Q: A lone methionine sits among aromatic residues in a mostly helical site on the target, a phage gp6-like head-tail connector protein from Bacillota.

The target is: MLTIEEVKQYLHLDSDAEDDYLRILILLAGEMCENYTRLAMPDELPESYKQAMLVCIGYFFEQRDGTKNGVPSIFYTLLRPYRKAAF

The starting minibinder is: SEEEFERKVRRIMRRVIKVPPNLSPEELRNIRRQIVQAFFQQYLEQEKEEEEEEEEEEAALAAAAAA

This is the structural model for those sequences.
Amino acid sequence: MLTIEEVKQYLHLDSDAEDDYLRILILLAGEMCENYTRLAMPDELPESYKQAMLVCIGYFFEQRDGTKNGVPSIFYTLLRPYRKAAF
Amino acid sequence: SEEEFERKVRRIMRRVIKVPPNLSPEELRNIRRQIVQAFFQQYLEQEKEEEEEEEEEEAALAAAAAA
């Protein structure tokens, strides 16, 4: 599971001012990952999976005014190995 | 489908609203916009991949029929 402390370390934040927003971003990143992989989020996140969530969170955190479209393509590249095949 | 996309967005917004409400209405509106844009992009990517898979299957069937 990705913790808010791990997110804050990734973003280089040292205060609690953004904690409620970060909780929302963690929830959003999890929904993005589950939607793309077509699988429920595992309890123990592989490092690549965790990195994809962090990339997603960082992107939304820096773009919170909503002026840009979509997450960086690396998000999908990091998650592709975990994606359920569509047969 | 557009219907499936809309259901996913509504489900996510219900979860976002349940997070303790210390966000302004403007912040919530921006979050909703981010959600819609991100999932629409992901929806298009999934449709593109599905179309490529269907084209590959059709080509394989055509090749098999020609053999």

How are substitutions judged?

A: All structures and effects on binding are inferred from computed models, not measured. Each design is made from, and compared with, the best so far: the incumbent.

Q: What does I12T/R15K/E50D do to the binder?

A: The start has no reliable pose, so its contacts are unknown. Computed binding is about level, and the start stays. Binder K15 forms a salt bridge with target E31 and T12 grazes the target, without evident benefit.

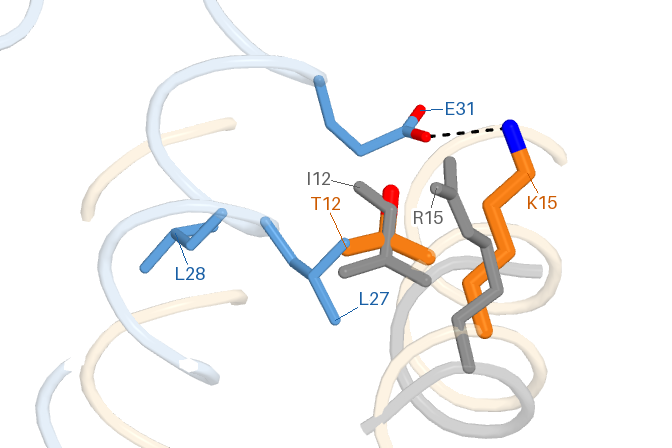
R15K and I12T near target L27, L28 and E31, with old side chains gray, new ones orange and target residues blue. Throughout, dashed lines are the polar contacts of just the one model drawn; some don't hold up in repeat predictions, and the text doesn't count them.

Q: And V16T/E49D/E50R?

A: Again there are no trustworthy starting contacts. The design is predicted to bind worse, and with no settled pose, it offers no explanation.

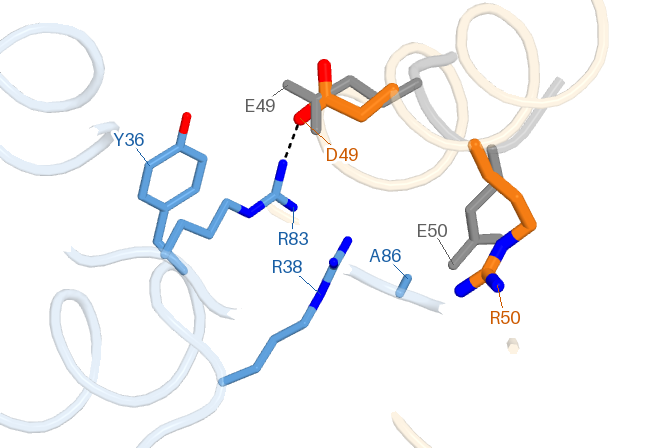
E49D and E50R near target Y36, R38 and R83.

Q: What about N22D/Q42L/Q46N?

A: From the same unplaced start, computed binding goes down. The binder's position remains uncertain, as does the cause.

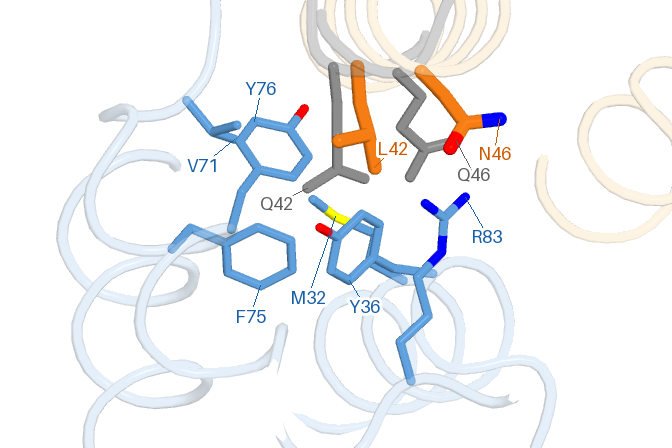
Q42L and Q46N near target M32, Y36 and R83, with the old binder laid onto the new pose.

Q: And L23R/F39K/E49M?

A: These residues, in the loop and second helix, also lack known partners. The design is predicted to bind more weakly and still docks nowhere convincingly.

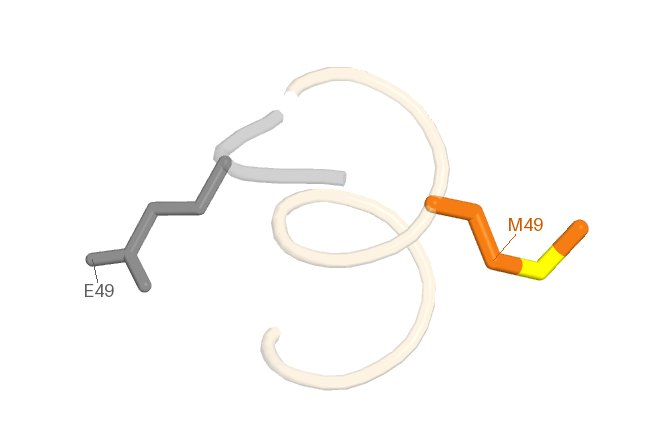
E49M, with no target residue close enough to draw.

Q: What about P20V/Q42L/E45Q?

A: Binder P20 is in the loop, Q42 and E45 in the second helix, all without defined contacts. This design is predicted to bind far better and becomes the incumbent. V20 rests on target D20 and I24, L42 on target M32, N35, Y36 and Y76, and Q45 on target Y76. Leucine plausibly suits that largely hydrophobic patch, although Q42L does not suffice alongside N22D/Q46N.

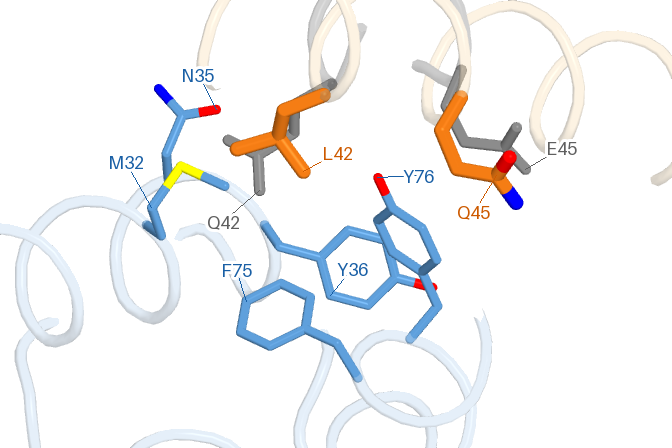
Q42L and E45Q near target M32, N35, Y36 and Y76.

Q: How does I12T/N30R/Q41S compare?

A: Binder I12 touches target E31, N30 grazes target R64, and Q41 meets target G70. Predicted affinity hardly moves, so the incumbent stays. S41 reaches target V71 and Y76, perhaps offsetting binder Q37's lost hold on target G66.

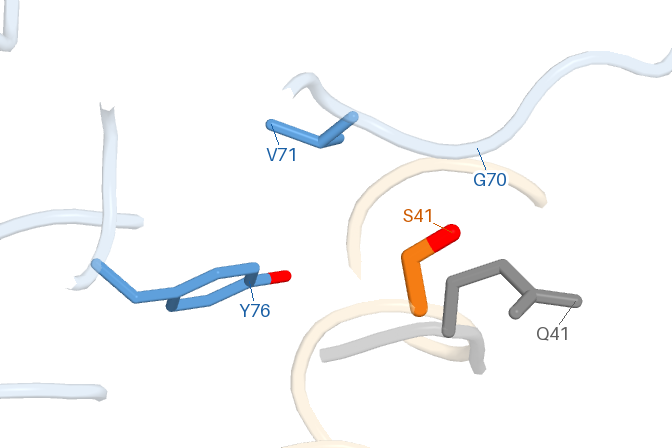
Q41S near target G70, V71 and Y76.

Q: And I12M/V16Y/I35E?

A: The originals lie against target E31, I24 and L28, respectively. Computed binding goes down sharply, and no reliable pose remains. Tyrosine may be too bulky, or glutamate too polar beside leucine.

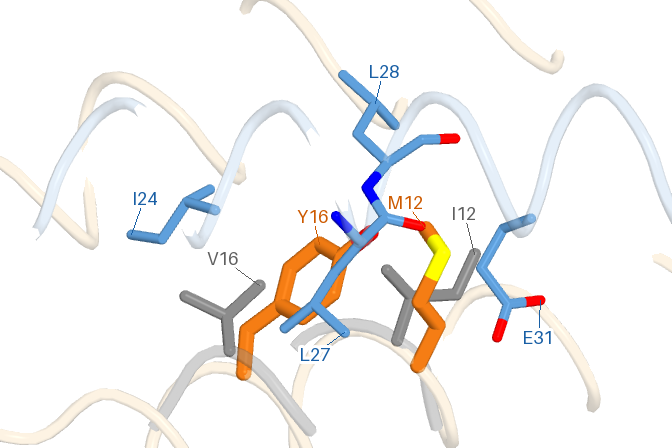
V16Y and I12M near target I24, L27, L28 and E31.

Q: What about R15Q/A38E/L42I?

A: Binder R15 pairs with target E31 and touches its L27, A38 sits against target M32 and F60, and L42 covers the methionine patch. The design is predicted to bind far worse. Q15 loses the salt bridge, I42 loses target Y76, and E38 puts charge against nonpolar groups despite gaining a backbone hydrogen bond. Any could contribute.

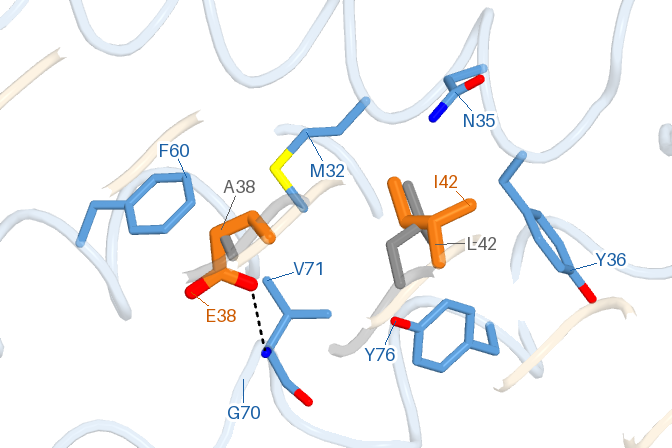
L42I and A38E near target M32, Y36, F60 and V71.

Q: And Q34Y/A38V/Q46R?

A: Binder Q34 hydrogen-bonds to target Y21 and the backbone of target F60 and Q63; A38 meets target M32 and F60, and Q46 target Y36. The set is expected to reduce affinity. Y34 trades those bonds for packing, while R46 approaches target R38, where repulsion is plausible.

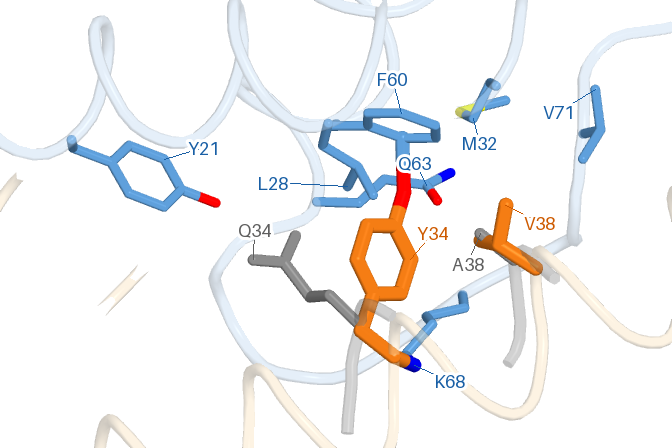
Q34Y and A38V near target Y21, L28, M32 and F60.

Q: What does V16Y/V20I/Q37R do?

A: Both valines touch target I24, and Q37 bonds to target G66's backbone. Computed binding goes down steeply, and the pose becomes uncertain. Both designs carrying V16Y lose their pose, suggesting crowding without isolating it.

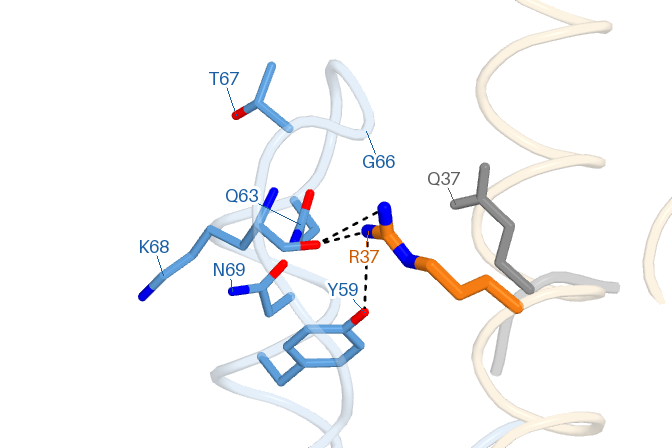
Q37R near target Y59, Q63 and G66.

Q: And V16M/N30E/F39I?

A: Binder V16 meets target I24, N30 brushes target R64, and F39 spans target E31, M32 and N35. The design is predicted to bind much more weakly. M16 and E30 keep similar contacts, but I39 has no steady partner, so the missing ring may matter.

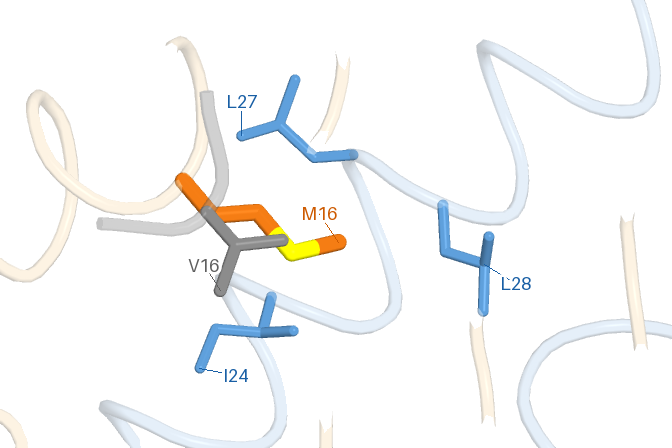
V16M near target I24, L27 and L28.

Q: What about R11N/Q34I/Q46L?

A: Binder R11 pairs with target E31, Q34 makes its hydrogen bonds, and Q46 touches target Y36. Expected affinity is essentially unchanged, and the incumbent stays. The salt bridge and bonds vanish, but I34 and L46 still meet target F60 and Y36. Packing may be enough here.

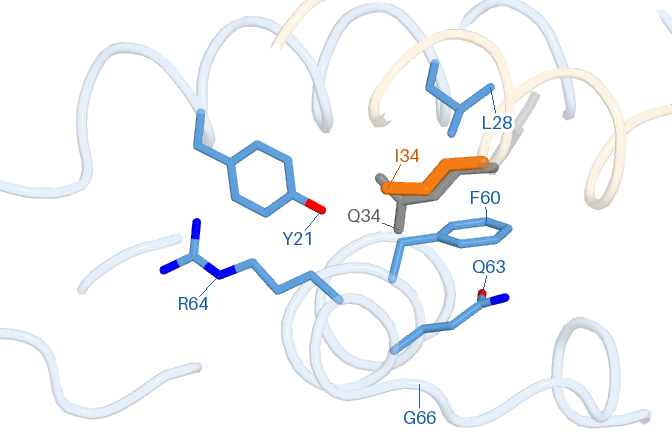
Q34I near target Y21, F60 and Q63.

Q: And R15L/Q37M/F39L?

A: The originals engage target L27 and E31, G66, and the M32 patch, respectively. This design is predicted to bind worse. L15 keeps target L27 but loses the salt bridge, M37 has no steady partner, and L39 only skims the surface. Each loss could play a part.

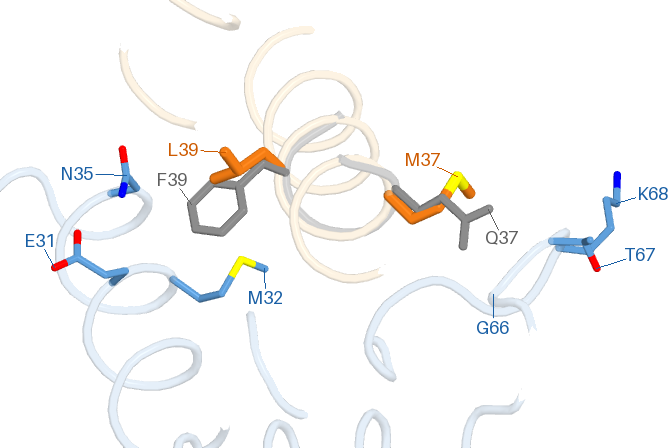
F39L and Q37M near target E31, M32, N35 and G66.

Q: How does V19A/Q37Y/A38V fare?

A: Binder V19 touches target R23, Q37 target G66, and A38 target M32 and F60. Computed binding holds about steady, leaving the incumbent in place. A19 loses contact, Y37 meets target N69, and V38 keeps alanine's partners, so valine apparently fits.

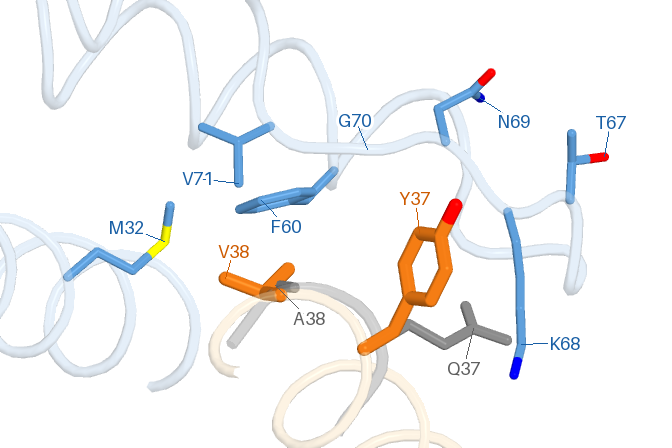
Q37Y and A38V near target M32, F60 and N69.

Q: And V20D/I31W/E53D?

A: Binder V20 touches target D20 and I24, I31 also meets target I24, and E53 pairs with target R83. The design is predicted to bind about equally and is not kept. D53 retains the salt bridge. W31 spreads over target Y21, I24, L25 and L28, possibly offsetting repulsion between binder D20 and target D20.

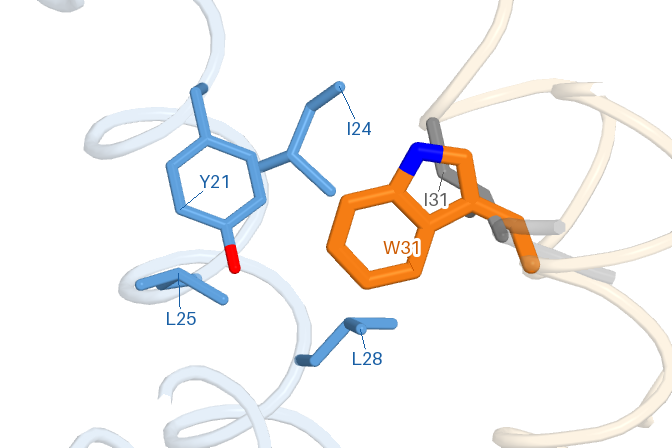
I31W near target Y21, I24, L25 and L28.

Q: What about R15K/A38R/Q45M?

A: Binder R15 pairs with target E31, A38 meets target M32 and F60, and Q45 target Y76. These substitutions are expected to reduce affinity. K15 preserves the salt bridge and M45 adds target Y36, but binder R38 loses target M32. Arginine may be too large there.

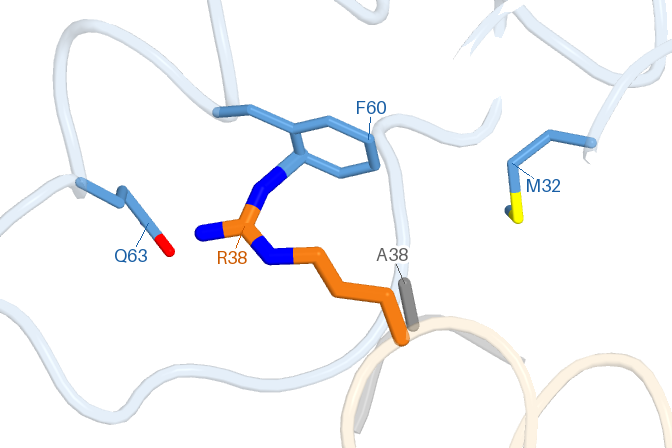
A38R near target M32, F60 and Q63.

Q: And N30R/Q46N/E50D?

A: Binder N30 grazes target R64, Q46 touches target Y36, and E50 pairs with target R38. The design is predicted to bind more tightly and becomes the incumbent. R30 lies against target R64, N46 hydrogen-bonds to target N35 and R83, and D50 bridges target R38 and R83. This polar network probably helps, though each substitution also appears in an earlier design without gain.

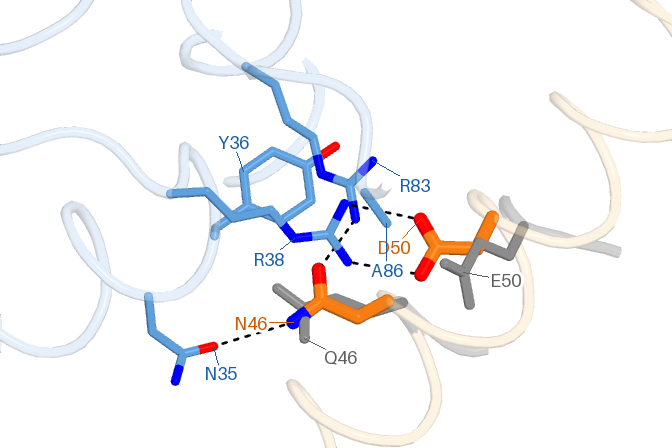
Q46N and E50D near target N35, R38 and R83.

Q: What does R30Y/Q34R/D50N do?

A: Binder R30 meets target R64, Q34 bonds to target Y21 and F60, and D50 pairs with target R38 and R83. Computed binding goes down. Y30 and R34 find backbone hydrogen bonds, but N50 replaces salt bridges with hydrogen bonds, perhaps a poorer match for the arginines.

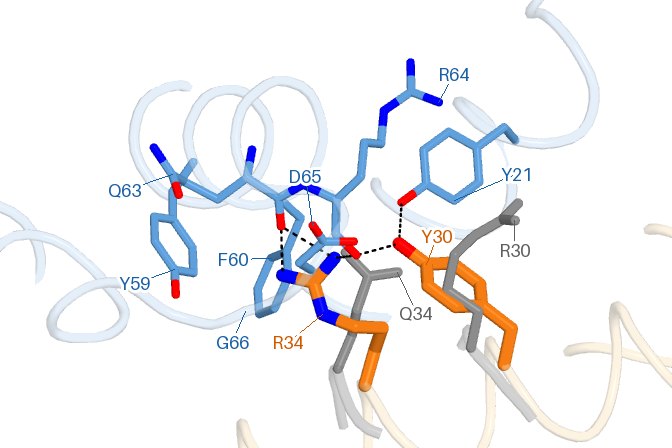
Q34R and R30Y near target Y21, F60, Q63 and R64.

Q: And R15S/Q34N/A38G?

A: Binder R15 engages target L27 and E31, Q34 target Y21 and F60, and A38 target M32 and F60. The design is predicted to bind far more weakly. S15 loses the salt bridge, N34 the hydrogen bonds, and G38 most of its packing. The shorter residues probably cannot reach.

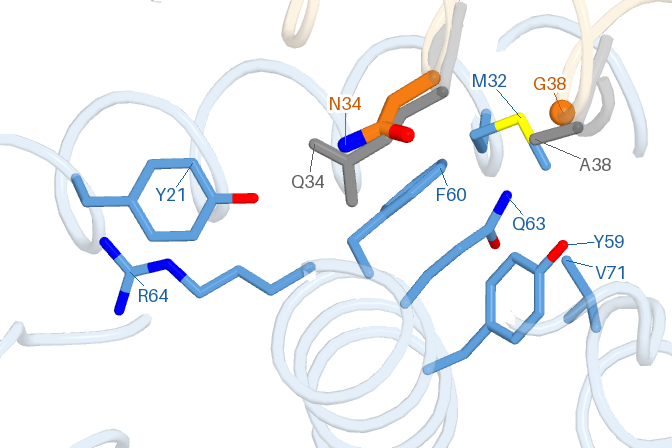
Q34N and A38G near target Y21, M32 and F60.

Q: Which design is best overall?

A: The incumbent carrying P20V/N30R/Q42L/E45Q/Q46N/E50D, which is predicted to bind far better than the start, with a confidently modelled interface.

Its sequence is: SEEEFERKVRRIMRRVIKVVPNLSPEELRRIRRQIVQAFFQLYLQNEKEDEEEEEEEEAALAAAAAA

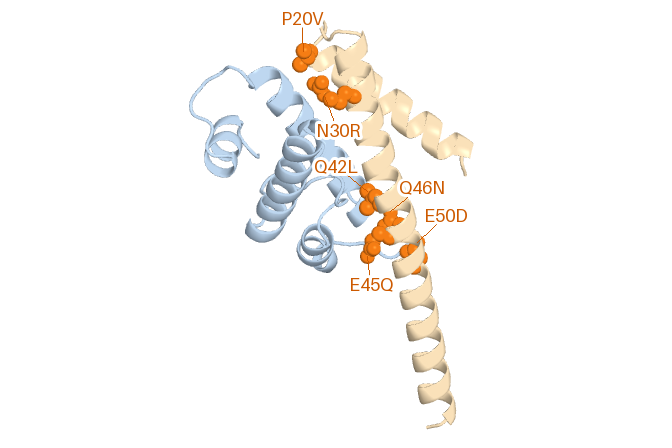
The final complex, target pale blue and binder pale orange, with side chains that differ from the start as orange spheres.

Q: What does this target want from a binder?

A: The substitutions come in groups, so individual preferences are inferences. The predictions favor a hydrophobic center around target M32: leucine at binder position 42, phenylalanine at 39, and alanine or possibly valine at 38. Binder valines 16 and 20 cover target I24, and Q45 rests on target Y76.

Around that center, they favor complementary polar groups: a positive residue at binder 15 for target E31, asparagine at 46 for target N35 and R83, and aspartate at 50 for target R38 and R83. Binder 34 consistently touches target F60, but its hydrogen bonds appear dispensable.

The predictions disfavor bulk at binder 16, charge or glycine at 38, removing the ring at 39, and neutralizing 15 or 50.